Mutating a minibinder against a bacterial GIY-YIG domain

An arginine sits on one helix of the target, a bacterial GIY-YIG domain-containing protein, with a lysine and a histidine about a turn further along. The binder is an 80-residue design with three helices.

Target sequence: MYYIYMLRCKDGSLYTGYTNDVAARLAKHQAGEAAKYTRAKLPVELVYQEEFESKSEAMKREAAIKKLSKREKEELVK

Starting binder: GEEERLSEERERMRAIIFEIMRELFVYLDERNNNKIPHDEMEDILDEIDDAVDEAEDPAAAASAIEHLIGIIIEVARKLQ

Predicted complex (target, then binder):
Amino acid sequence: MYYIYMLRCKDGSLYTGYTNDVAARLAKHQAGEAAKYTRAKLPVELVYQEEFESKSEAMKREAAIKKLSKREKEELVK
Amino acid sequence: GEEERLSEERERMRAIIFEIMRELFVYLDERNNNKIPHDEMEDILDEIDDAVDEAEDPAAAASAIEHLIGIIIEVARKLQ
Repeated sequence: MYYIYMLRCKDGSLYTGYTNDVAARLAKHQAGEAAKYTRAKLPVELVYQEEFESKSEAMKREAAIKKLSKREKEELVK
Repeated sequence: GEEERLSEERERMRAIIFEIMRELFVYLDERNNNKIPHDEMEDILDEIDDAVDEAEDPAAAASAIEHLIGIIIEVARKLQ
């Protein structure tokens, strides 16, 4: 299974990512071993995820979410 | 306001660049029978995000694109 996920950063911003293991990827973010974006804004909190059987569909969804406005992203995580 | 509008336009530009680079990367992975290890895929997508986030103007965007192309080429070489 493949996942997209969204993290709430310390400054209130949202980070969108892709993984096949949400728990492992979240731990990597918290350890400061992932993206610079989240490292600068630790701690982070998992606030949203979606599951896919297809890697391609998960990555398409990630790109689609990155195109959303901040308001639209906040609507997803409610 | 003007500051908020400029910020949203910058985020939209970053999203477009990310989508283009992601599509290129996905096509390369598919041509290699989806053999890119997931740990590497996740790291590469994070590198794309970081590079795109640093693109504040046309010169920074060009540098980010050049960096991303280098990453994709290196991954393609490892999959031979």

Every structure and binding outcome here is a prediction, and nothing has been measured. Each variant mutates the current lead, the best design so far, and is compared with it. The first lead is the starting design, which has no reliably predicted position on the target.

The first variant makes F25→K and V26→Q in binder helix 1, and it ranks worse. Two hydrophobic side chains become polar, but neither design docks with confidence, so there are no contacts to explain the drop.

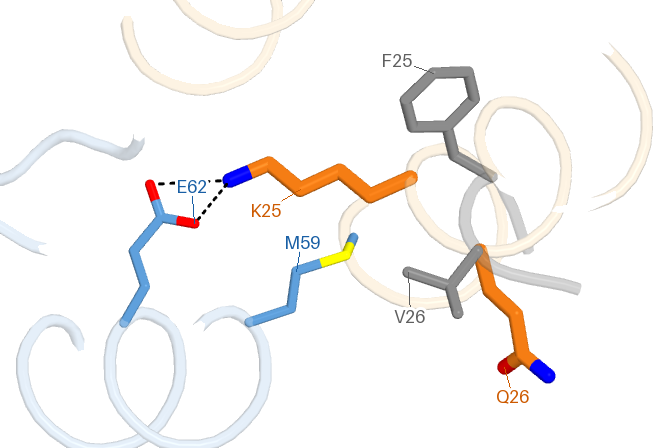
F25→K and V26→Q near target M59 and E62, with old side chains in gray, new ones in orange and target residues in blue. Here and below, any dashes link polar atoms that lie close in one sampled model; the text follows the consensus of the predictions, so the two can differ.

With D46→E in helix 2, computed binding goes up and a defined pose appears. The glutamate forms a salt bridge with target R25, hydrogen bonds to target H29 and the backbone of target A35, and rests against that alanine. The charge is unchanged, so the extra methylene probably helps the carboxylate reach these partners together. This variant becomes the current lead.

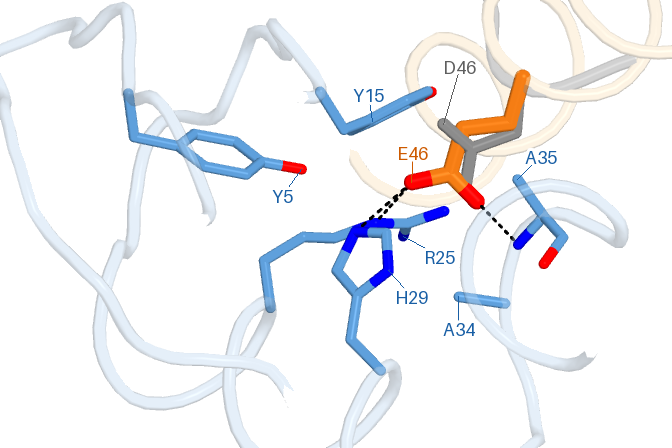
D46→E with target R25, H29, A34 and A35.

R12→N in helix 1 and D43→V in helix 2 together rank far worse. The pose is no longer reliable. In the lead, binder R12 only grazes target K67, while binder D43 forms salt bridges with target R25 and K28. Replacing that acid with valine is the likelier cause, though the mutations are not tested separately.

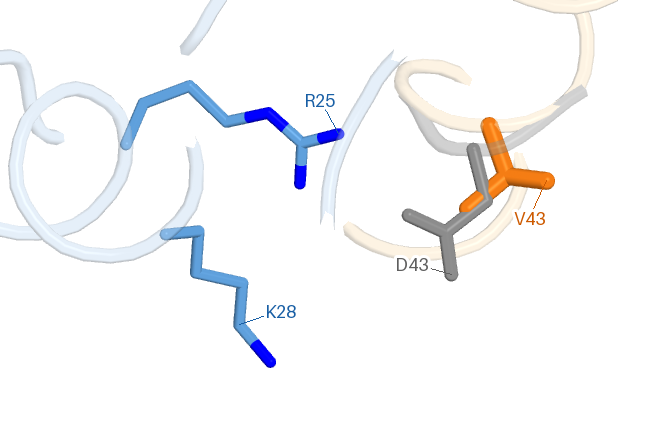
D43→V with target R25 and K28.

E46→Q sends computed binding sharply down, and the binder again has no settled position. Glutamine is about as long as glutamate and can still hydrogen bond, but it cannot form a salt bridge with target R25. This single mutation suggests that the negative charge at binder position 46 is central to the pose.

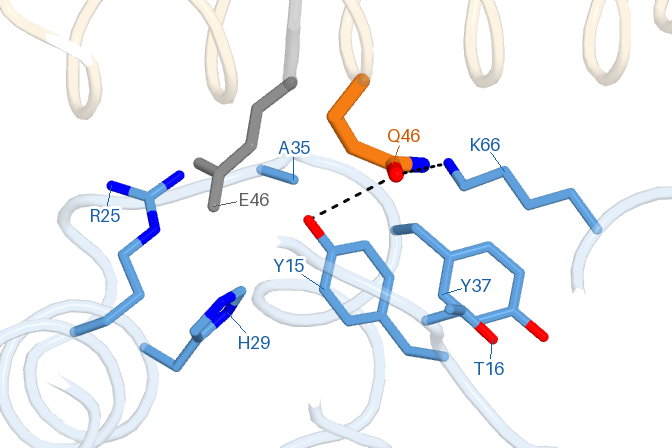
E46→Q with target R25, H29 and A35.

The variant with F18→Y in helix 1 and E74→R in helix 3 ranks better. The binder's phenylalanine lies against target E62 and K66, and the tyrosine against target A63 and K66. It keeps an aromatic face for the lysine's aliphatic stem and adds a hydroxyl that may suit the polar surroundings. Binder position 74 has no lasting target contact either way, but an indirect effect is possible. Both mutations enter the current lead.

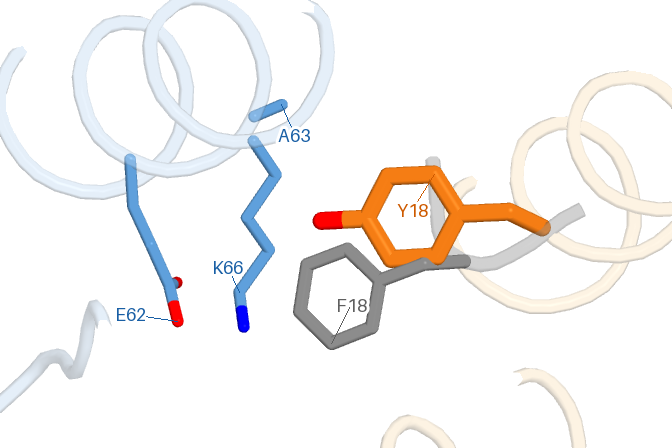
F18→Y with target E62, A63 and K66.

Combining Y18→R and R22→G in helix 1 with E46→D and E54→Q in helix 2 brings computed binding down. Binder R18 pairs with target E62 but sits near the like charge of target K66. Glycine gives up binder R22's packing on target M59 and A63 and its hydrogen bond to the M59 backbone. Binder D46 keeps target R25 and picks up target Y15, but loses the hydrogen bonds to H29 and A35. Binder Q54 drops the salt bridge to target K36. New contacts elsewhere, including binder E30 with target K55, apparently do not compensate.

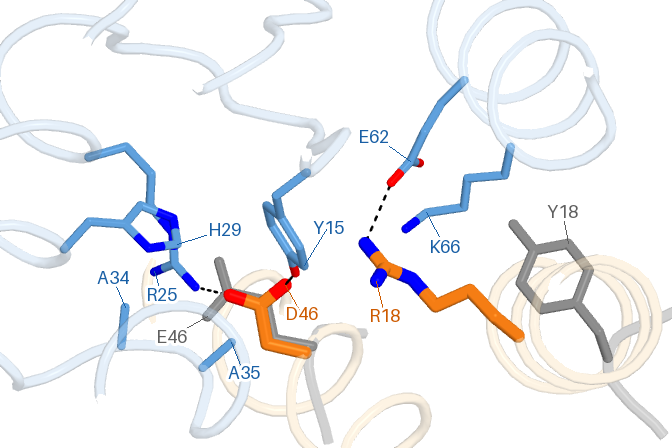
E46→D and Y18→R with target Y15, R25, H29, A35, E62 and K66.

H38→N with E40→D, both in helix 2, ranks worse. The histidine hydrogen bonds to target Y18 and packs against target Y18 and N20. The smaller asparagine hydrogen bonds to both but packs only against N20. Neither acid at binder position 40 holds a target contact, and neighboring binder D39 loses its salt bridges to target R25 and K28.

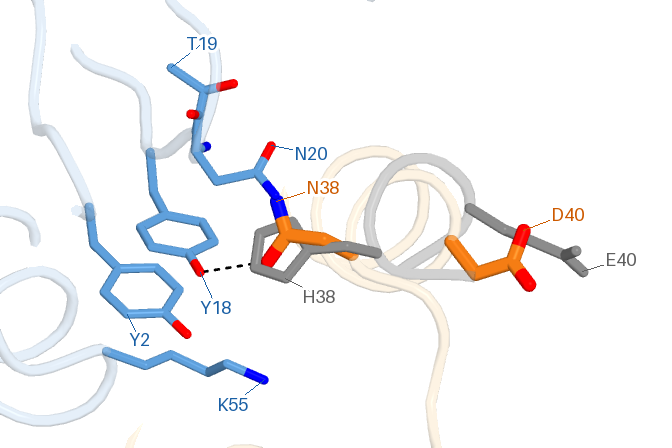
H38→N and E40→D with target Y18, T19 and N20.

Computed binding also goes down with H38→N alone. Here the asparagine keeps the histidine's packing partners and its hydrogen bond to target Y18, and adds one to target N20. The contacts do not explain the decline.

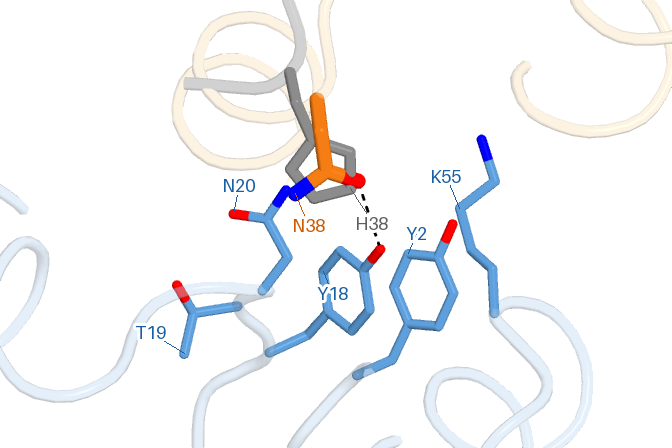
H38→N with target Y18, T19 and N20.

Pairing V26→L in helix 1 with H38→N ranks far worse. The asparagine behaves as it does alone, while the leucine extends the valine's contact with target M59 to target S56. Binder D39 loses its salt bridges, and binder D50 its hydrogen bond to the backbone of target Y37. The drop exceeds that for H38→N alone, so the larger leucine may be shifting how the binder sits.

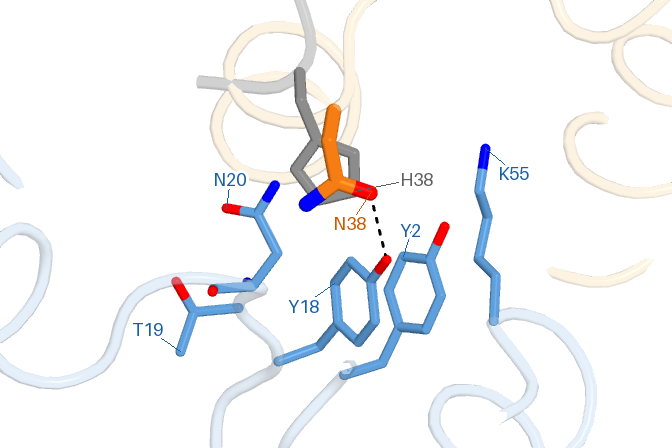
H38→N with target Y18 and N20, in the variant also carrying V26→L.

For R22→L with E46→D, computed binding goes down. Leucine still covers target M59 but lacks the arginine's backbone hydrogen bond and its contact with target A63. The shorter acid keeps its salt bridge to target R25 while losing the hydrogen bonds to target H29 and A35. Binder D39 and D43 lose their salt bridges too. Either mutation could be responsible.

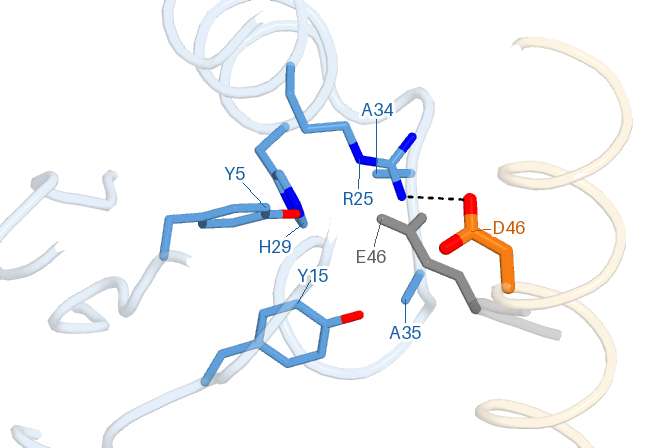
E46→D with target R25, H29, A34 and A35.

A variant carrying Y18→Q and E19→D in helix 1, with E46→D and D53→W in helix 2, ranks far worse. Without the ring, binder position 18 touches target K66 but no longer A63. Binder D46 again gains target Y15 and gives up the hydrogen bonds to H29 and A35, and binder D39 loses its salt bridges. Binder D19 keeps the salt bridge to target K67 and adds packing, while binder W53 lies against target Y37, which the aspartate only brushed. The cost cannot be assigned to any one mutation.

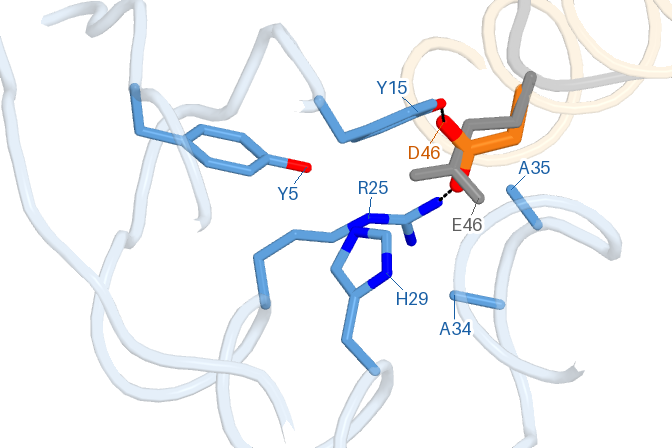
E46→D with target Y15, R25, H29 and A35.

Y18→M and E19→M in helix 1, with L45→Y and D50→N in helix 2, lower computed binding steeply. No dependable pose remains. In the lead, binder Y18 packs on target A63 and K66, binder E19 pairs with target K67, and binder L45 lies against target Y18. Binder D50 hydrogen bonds to the backbone of target K36 and Y37. Removing acids from a lysine-rich surface may hurt, as may crowding position 45.

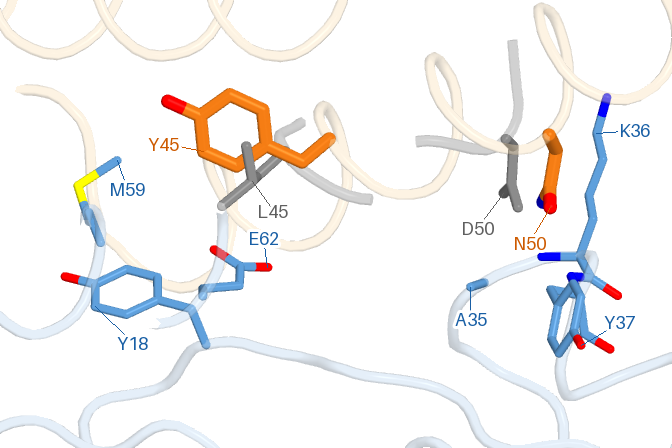
D50→N and L45→Y laid onto the earlier design's pose, with target Y18, A35, K36 and Y37.

R22→E in helix 1 plus E42→N in helix 2 ranks far worse, with no confident docking. The lead's E42 forms a salt bridge with target R25 and hydrogen bonds to target T19 and the backbone of target N20. Asparagine is shorter and neutral, so it probably cannot maintain that network. The charge reversal at binder position 22, beside target M59 and A63, may add to the loss.

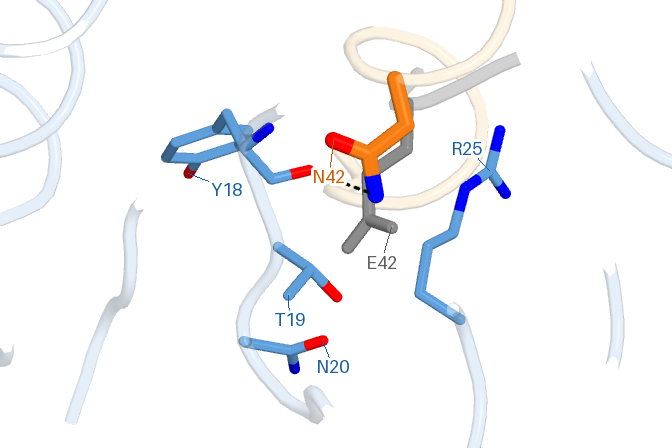
E42→N with target T19, N20 and R25.

When Y18→Q is combined with H38→L, E42→Y and D50→W, computed binding falls a long way. The pose again becomes uncertain. The glutamine removes the ring beside target K66. In helix 2, bulky or nonpolar side chains replace those that hydrogen bond to target Y18, T19 and the K36 backbone, and an acid leaves target R25. This part of the site plausibly needs polar partners, although the individual effects are unresolved.

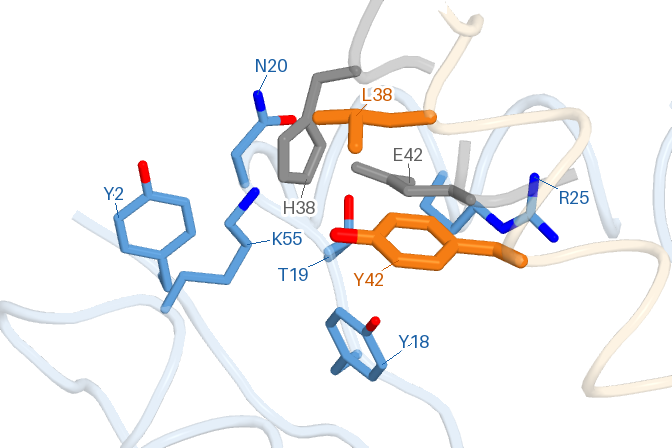
E42→Y and H38→L with target Y18, T19, N20 and R25.

E19→D together with H38→N ranks better. The shorter acid keeps the salt bridge to target K67 and now packs against target A63 and K67, while binder R12 gains a hydrogen bond to the K67 backbone. Binder N38 again bonds to target Y18 and N20. Since H38→N alone ranks worse, E19→D makes the difference in this pairing, perhaps by seating helix 1 more closely. Binder D39's salt bridges and binder D50's bond to target Y37 disappear here too, so those losses alone are unlikely to explain the earlier declines. Both mutations join the current lead.

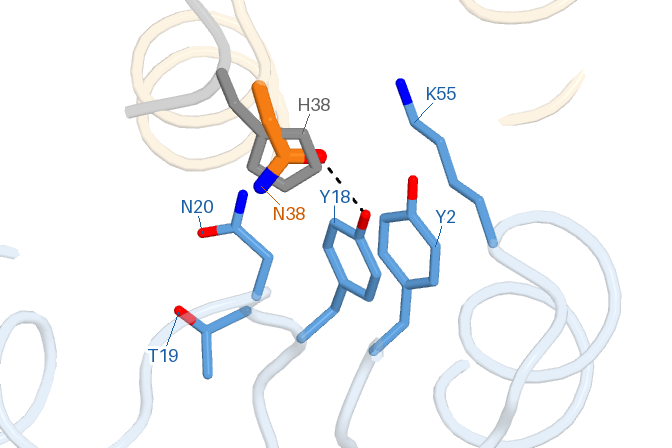
H38→N with target Y18 and N20, in the variant also carrying E19→D.

Computed binding goes up with G1→S at the N terminus, S7→E in helix 1, D53→L in helix 2 and I71→V in helix 3. Only position 53 gains a steady target contact, the leucine packing against target Y37. A hydrophobic side chain suits that ring, but the other mutations may contribute. Binder R22, L45 and E46 add packing on target A63, M59 and A34, respectively. Binder E46 gives up its bond to target H29, which therefore seems dispensable, and binder D50 leaves target A35. All four mutations are carried forward.

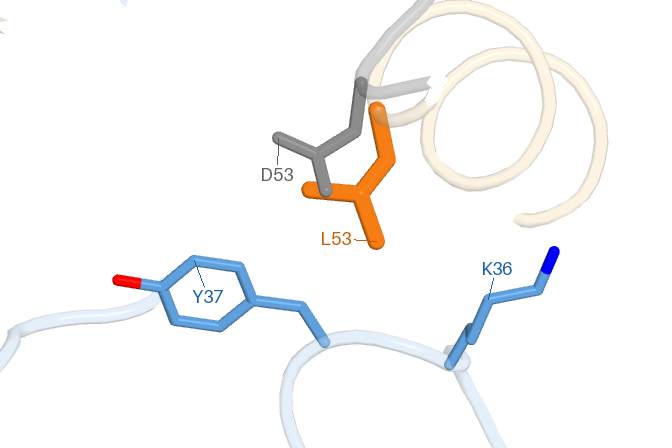
D53→L with target K36 and Y37.

D50→Y in helix 2 ranks far worse. The tyrosine keeps the hydrogen bond to the backbone of target K36 and spreads its packing over target A35, K36 and Y37, but it loses the aspartate's salt bridge with target R39. Binder E46 and D49 also stop packing on target A34 and Y15. A compact acid appears to be worth more here than a broad ring, which may displace its neighbors.

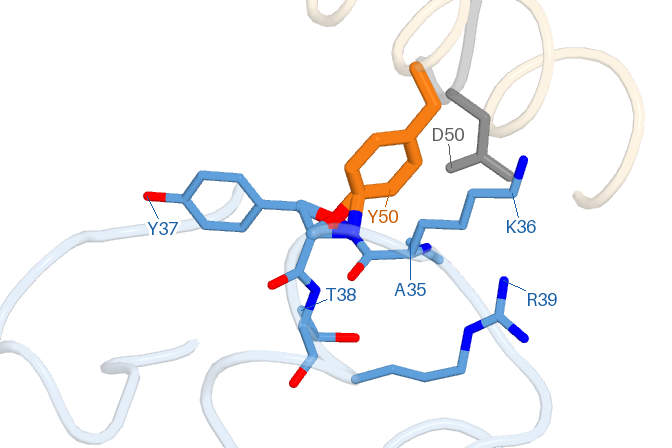
D50→Y with target A35, K36, Y37 and R39.

The best design overall carries G1→S, S7→E, F18→Y, E19→D, H38→N, D46→E, D53→L, I71→V and E74→R. It ranks far better than the start, and its interface is predicted with confidence.

Final binder: SEEERLEEERERMRAIIYDIMRELFVYLDERNNNKIPNDEMEDILEEIDDAVLEAEDPAAAASAIEHLIGVIIRVARKLQ

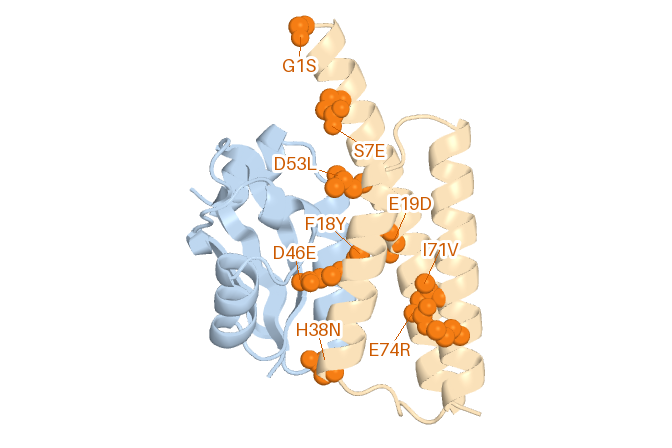
The final complex, with the target in pale blue, the binder in pale orange and side chains that differ from the start as orange spheres.

The predictions favor a binder that lines helix 2 with acids facing the target's basic residues. Binder E42, D43 and E46 gather around target R25, with the clearest evidence for glutamate at 46. Further along, binder D49 meets target Y15 and K66, D50 meets target K36 and R39, and E54 meets target K36. A polar residue at binder position 38 bonds to target Y18 and N20, with asparagine favored only alongside D19. Leucines at binder positions 45 and 53 supply hydrophobic packing, the first on target Y18 and M59 and the second on target Y37.

On helix 1, the favored design has tyrosine at 18 against target E62, A63 and K66, a short acid at 19 for target K67, a long arginine at 22 across target M59 and A63, and a small valine at 26 on M59. The predictions argue against neutralizing position 46 or putting an aromatic ring at 50. Less directly, they also disfavor removing the acids at 42 and 43, shortening E46, enlarging V26, or giving up the ring at 18 or the arginine at 22.